Researcher: The target is a short-chain alcohol dehydrogenase from Actinomycetes: MGDMQLSGAVVLVTGASAGIGQVAAAKFAAQGARVLVHGRDSQRTRRVADEIGGRALIADLALPADRERLAAEALSTHGHVDVLVNNAGFGYLGPVSAMAVDVIRRLIEVDLLAAIELTRSLLPGMIERRRGAICFVTSIAGRTGVAGEAVYSATKAGLDTFADSLRVETAGSGVNVSVVVPGVVDTGFFETRGTPYTRSRPRPIPAETVADAVVRAVEREHAEEWRPRWLRIAPTVRALAPGAFRRLAVRFGRQT

The starting design is a 90-residue minibinder: MTREEYAEKLKEVLEIWKEGQKEDPKAFGDDDNYFPKKLLAFLLRDIAEKQVSDPKKREKILELVDKLLKLGPYDNPEEIFDEVIKILDS

Where do they meet?

Modeller: Mostly along a helical, nonpolar stretch of the target, from Trp230 to Leu248, with Arg201, Arg203 and Arg229 at its edge. The binder covers it with three helices and a loop. The structures and outcomes I describe all come from computation, with no experiment behind them.

Researcher: Does D32K/Y34W weaken or strengthen predicted binding?

Modeller: Neither; it's steady, so the starting design stays. In the binder's loop, Asp32 forms salt bridges with target Arg201 and Arg203, whereas the positive Lys32 only grazes Ser200 and Arg201. Binder Asp31 also loses its backbone hydrogen bond to Arg201. Tyr34 has no stable partner, but Trp34 reaches target Arg201 and Phe252, which may offset those losses.

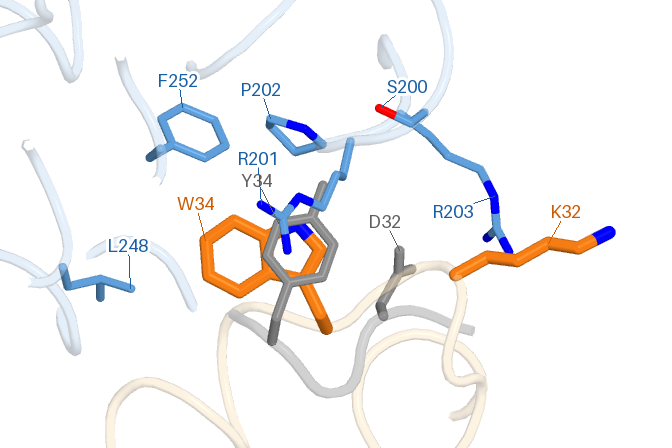
D32K/Y34W near target Arg201, Arg203 and Phe252, with old side chains gray, new ones orange and target residues blue. Throughout, dashed lines are the polar contacts of just the one model drawn; the description keeps to bonds found in a majority of the models.

Researcher: Up, down, or flat: modelled binding after Y34M/F42S?

Modeller: Up, by a lot, making this the best design so far. Loop position 34 has no lasting contact before or after. On helix 3, Phe42 lies against target Ala244 and Leu248, which Ser42 hardly reaches. The ring may be too bulky for that spot, though neither substitution can take the credit alone.

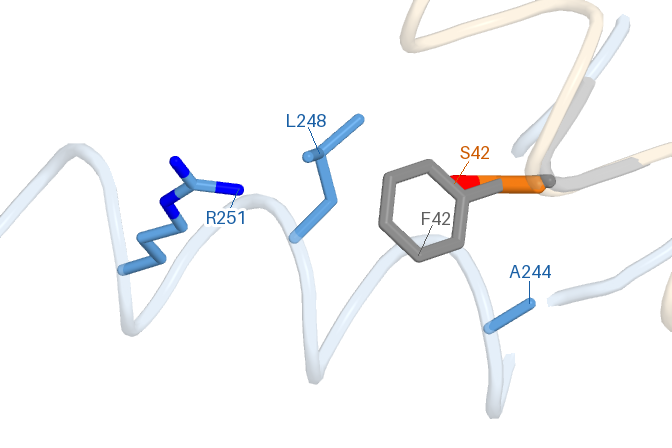
F42S beside target Ala244, Leu248 and Arg251.

Researcher: Should V13I/S42T, added to that, be considered a gain-of-binding variant?

Modeller: Yes, it is predicted to gain binding, and both substitutions carry forward. On helix 1, Ile13 meets target Ile233 and Thr236 just as valine does. Thr42 rests on target Ala244, which serine only brushes, while binder Leu39 loses target Leu248. Each substitution adds one carbon and may fill space more snugly, but their effects aren't separated.

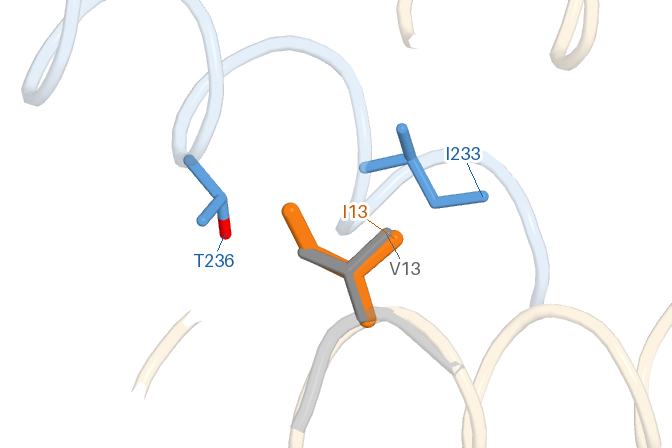
V13I beside target Ile233 and Thr236.

Researcher: Is K38L expected to weaken or strengthen binding?

Modeller: Neither, so it isn't kept. Lys38, on helix 3, skims target Leu248, and Leu38 leans on Phe252 instead. A nonpolar side chain suits an aromatic neighbour, yet this contact brings no evident advantage.

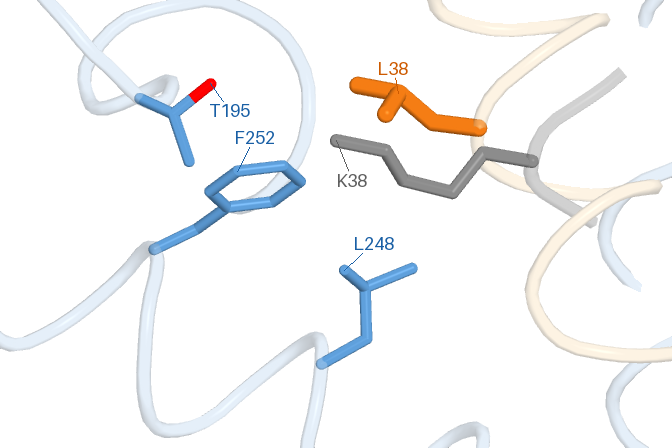
K38L with target Leu248 and Phe252.

Researcher: And after K38I, is predicted binding up, down, or flat?

Modeller: Flat, and Lys38 stays. Isoleucine replaces lysine's glancing contact with packing against both target Leu248 and Phe252. Together, these two rounds suggest that extra nonpolar contact from position 38 counts for little.

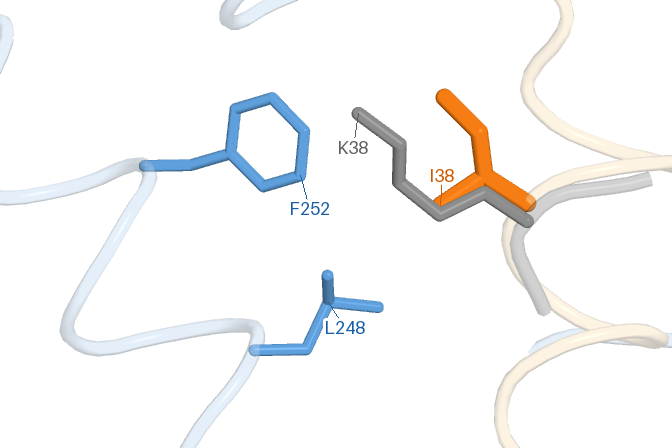
K38I with target Leu248 and Phe252.

Researcher: Does E19W/N33W count as a gain-of-binding variant?

Modeller: No, the computed effect is neutral, and the pair is dropped. On helix 1, Trp19 lies against target Arg229 as glutamate does. In the loop, Asn33 touches target Arg201 and Phe252, while Trp33 spreads over Leu248, Ala249, Phe252 and Gly253. Binder Asp24 trades its salt bridge with target Arg203 for a hydrogen bond to Trp230. Gains and losses may cancel.

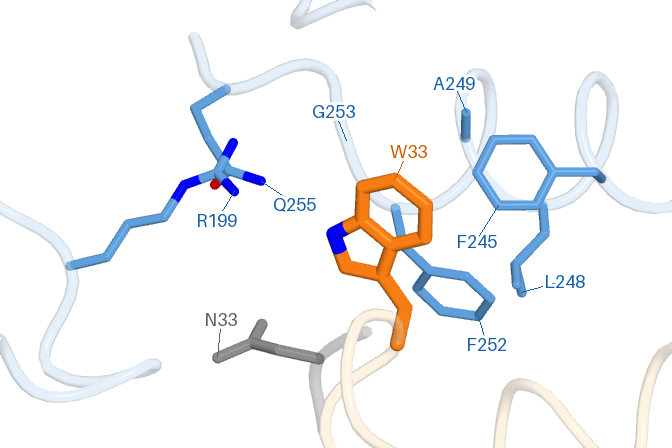
N33W among target Leu248, Ala249, Phe252 and Gly253.

Researcher: Does T42M/L43N weaken or strengthen modelled binding?

Modeller: It weakens it greatly, so the best design so far stands. Thr42 sits on target Ala244, but the longer Met42 extends to Leu248 and Arg251. Leu43 covers target Val237 and Leu240, whereas Asn43 meets Val237 and Ala241. Binder Asp24 also loses its salt bridge. A polar amide on a nonpolar patch is probably costly, and renewed bulk at 42 could hurt too.

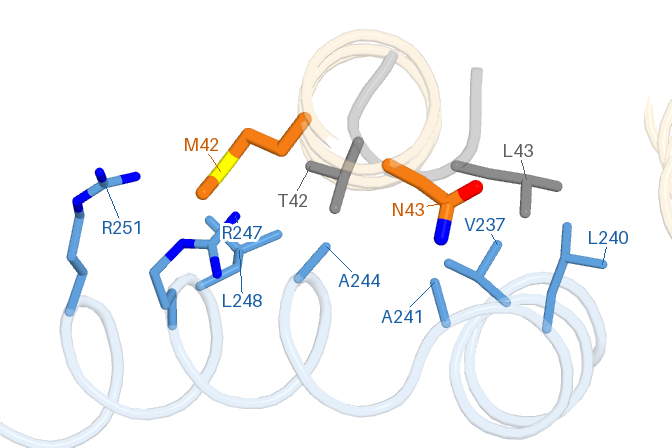
T42M/L43N near target Val237, Leu240, Ala244 and Leu248.

Researcher: Up, down, or flat: predicted binding after P36T/D46E?

Modeller: Down sharply, and neither is retained. Both sit on helix 3. Pro36 rests against target Trp230, while Thr36 shifts to Ile233. Asp46 touches target Ala241 and Ala244, and Glu46 keeps only Ala241. Proline's rigid ring may position the helix, or the longer acid may fit poorly; this round can't tell which.

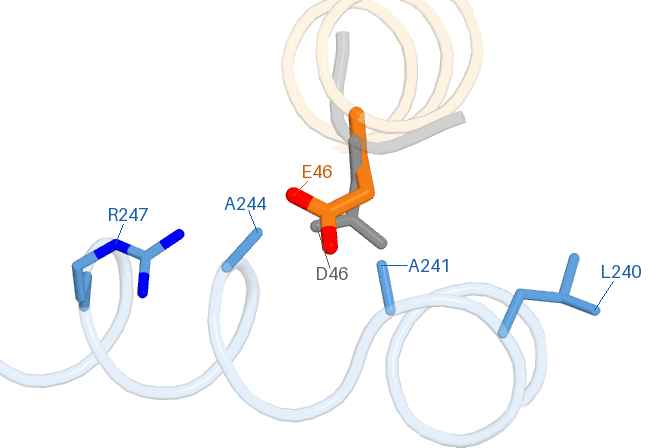
D46E beside target Ala241 and Ala244.

Researcher: Should L39Y/L43I be considered a gain-of-binding variant?

Modeller: No, it is predicted to lose a great deal of binding and is set aside. On helix 3, Leu39 nestles among target Ile233, Ala234 and Phe245. Tyr39 keeps Ala234 but otherwise turns to Leu248 and Phe252. Ile43 retains leucine's partners and adds target Ala241 and Ala244, while binder Glu23 loses its salt bridge to target Arg229. A large ring, or branching close to the backbone, may shift how the binder sits.

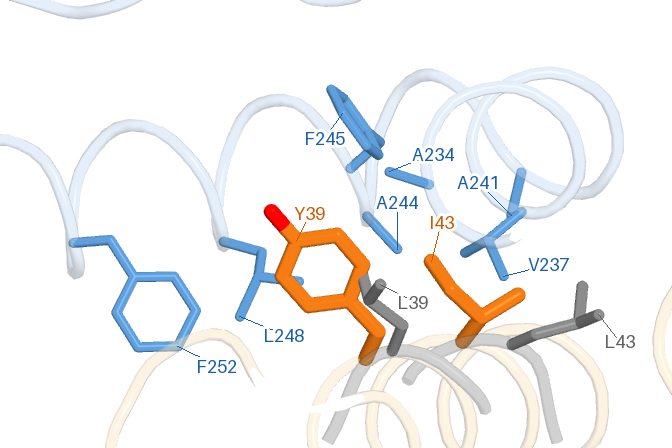
L39Y/L43I among target Ala234, Val237, Phe245 and Leu248.

Researcher: Would D24E/L39V weaken or strengthen binding?

Modeller: The prediction is much weaker binding, so both are discarded. Asp24, in a binder loop, pairs with target Arg203; Glu24 hydrogen-bonds to Trp230 instead. Val39 gives up leucine's partners for target Val237, and binder Glu23 loses its hydrogen bond to the backbone of target Arg229. Valine may be too short to fill leucine's place, though the lost polar contacts could matter as much.

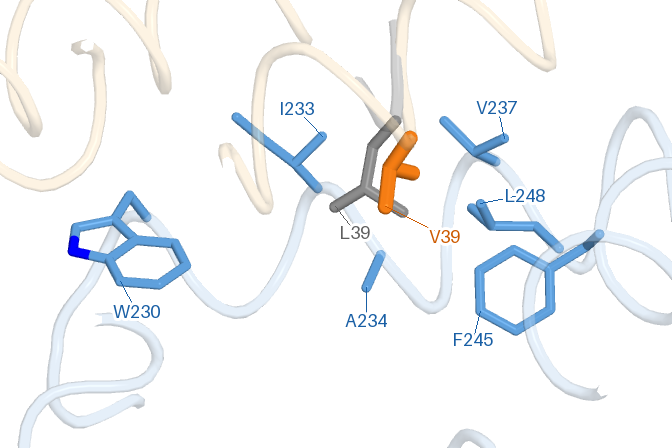
L39V among target Ile233, Ala234, Val237 and Phe245.

Researcher: Is computed binding up, down, or flat after I16V?

Modeller: Flat, and Ile16 remains. From helix 1 it touches target Trp230, Arg232 and Ile233. Valine loses Arg232 but holds the two nonpolar partners, which seems sufficient. Binder Tyr6 also gains a hydrogen bond to the backbone of target Leu240.

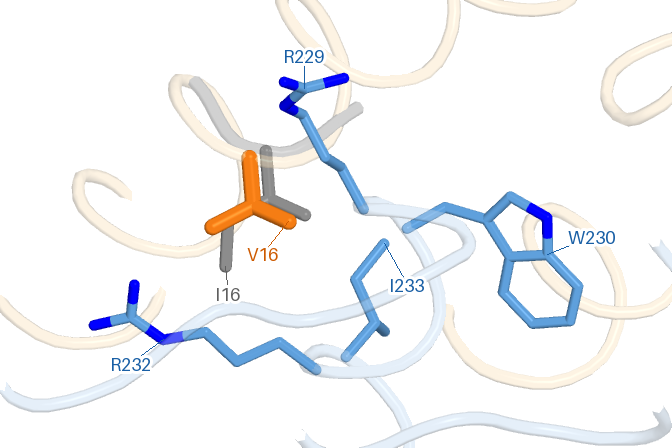
I16V beside target Trp230, Arg232 and Ile233.

Researcher: Is I13R/D30E a gain-of-binding variant?

Modeller: No, predicted binding falls heavily, and it goes no further. Beforehand, Ile13 lies on target Ile233 and Thr236, and loop residue Asp30 has no stable contact. The variant can't be placed reliably on the target, so there are no new contacts to interpret. Putting a long, charged arginine against Ile233 is a plausible cause, but D30E can't be excluded.

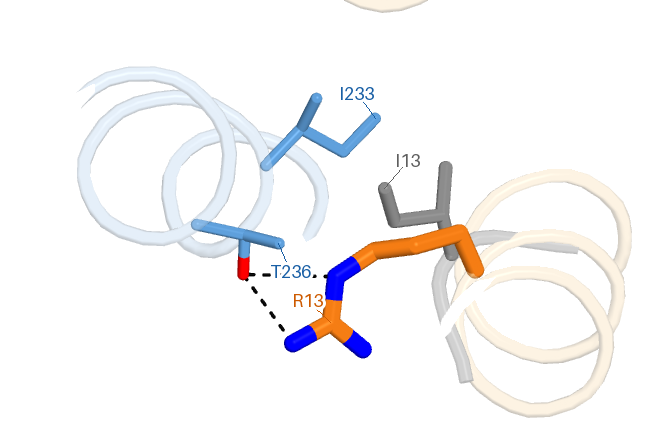
I13R with target Ile233 and Thr236.

Researcher: Does E23K/L39M weaken or strengthen expected binding?

Modeller: It weakens it, so neither is adopted. Glu23, on helix 1, holds target Arg229 through packing, a salt bridge and a hydrogen bond to its backbone. Lys23 puts a positive charge beside that arginine, presumably repelling it. Met39 keeps target Ala234 but exchanges Ile233 and Phe245 for Val237 and Leu248, which may contribute.

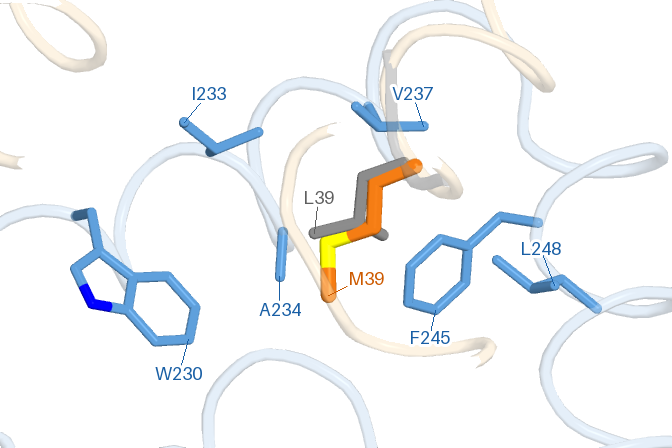
L39M among target Ile233, Ala234, Val237, Phe245 and Leu248.

Researcher: Up, down, or flat: modelled binding after I16N?

Modeller: Down, so isoleucine stays. Asn16 keeps target Ile233 but loses Trp230 and Arg232, and binder Asp24 loses its salt bridge. Since valine gives up Arg232 without harm, the likelier problem is a polar group where nonpolar contact with Trp230 is favored.

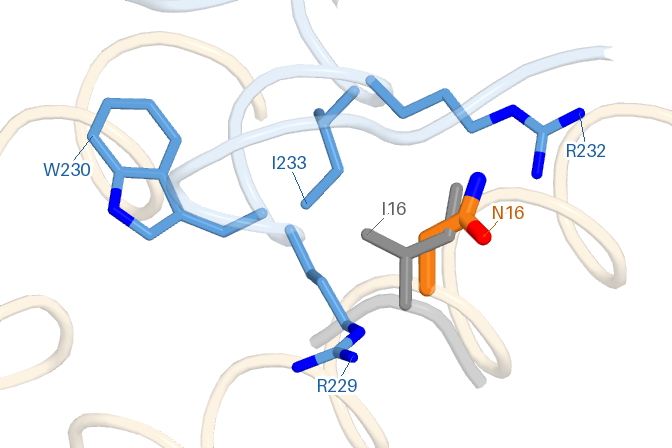
I16N beside target Trp230, Arg232 and Ile233.

Researcher: Does D24I/D32G qualify as a gain-of-binding variant?

Modeller: No, it shows a large predicted loss and isn't carried forward. Ile24 lies on target Trp230 in place of aspartate's salt bridge to Arg203, and binder Ala27 comes off Trp230. Position 32 has no consistent contact here as either residue. Losing acids near the target's arginines may be responsible, or glycine may loosen the loop.

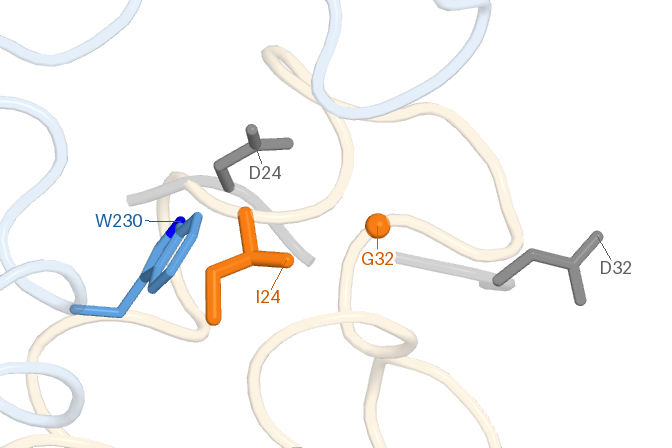
D24I/D32G with target Trp230, the old binder laid onto the new pose.

Researcher: Does F35G weaken or strengthen predicted binding?

Modeller: It strengthens it, giving a new best design so far. Phe35, in the loop, rests on target Pro202 and Trp230, while Gly35 scarcely reaches Trp230. However, binder Asp30 gains packing and a salt bridge with target Arg201, and binder Asp32 settles against that arginine too. Removing the ring may let the loop bring its acids closer.

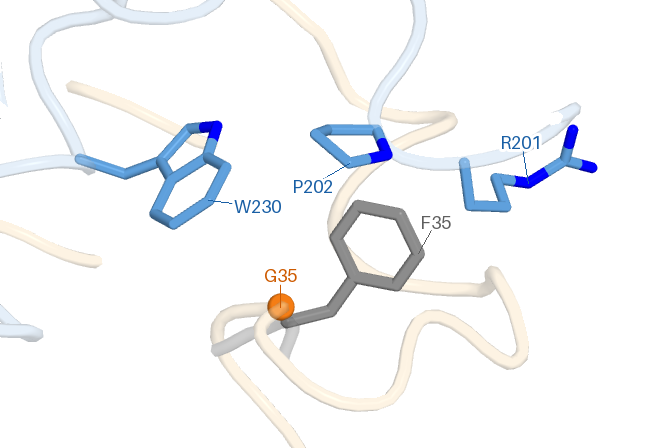
F35G near target Arg201, Pro202 and Trp230.

Researcher: Which design is best overall?

Modeller: The one carrying V13I/Y34M/F35G/F42T. Its interface is confidently modelled, with binder Met34 now against target Phe245 and Leu248, and it is predicted to bind far better than the start. Its sequence is: MTREEYAEKLKEILEIWKEGQKEDPKAFGDDDNMGPKKLLATLLRDIAEKQVSDPKKREKILELVDKLLKLGPYDNPEEIFDEVIKILDS

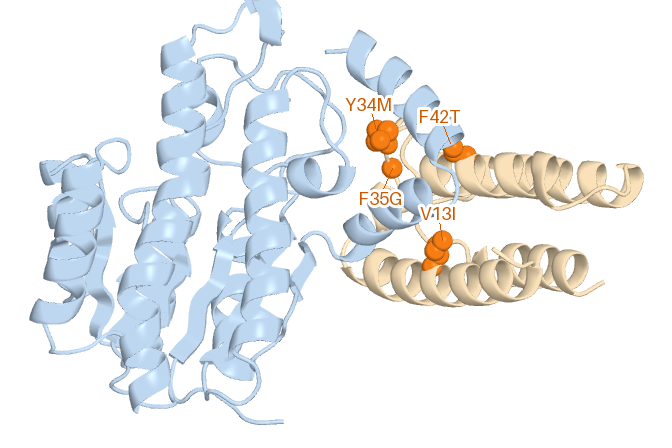
The whole final complex, target pale blue and binder pale orange, with side chains that differ from the start as orange spheres.

Researcher: So what does this target want from a binder?

Modeller: The predictions favor a nonpolar centre of moderately sized side chains. Binder Ile13, Ile16, Leu39 and Leu43 cover the target from Trp230 to Phe245, with valine tolerated at 16, while Ala27, Phe28 and Pro36 gather around Trp230. At the edge they favor acids facing the target's arginines: Glu23 with Arg229, Asp24 with Arg203, and Asp30 with Arg201 and Arg203. Small residues do well at two binder positions, glycine at 35 and serine or threonine at 42.

They disfavor polar or charged residues at 13, 16 and 43, a positive charge at 23, and replacing Asp24, Pro36, Leu39 or Asp46, although all of that except position 16 rests on paired substitutions. Extra nonpolar contact from 38, or from tryptophans in the loop, shows no predicted benefit in these variants, so side-chain fit and matching charge appear to matter more than added bulk.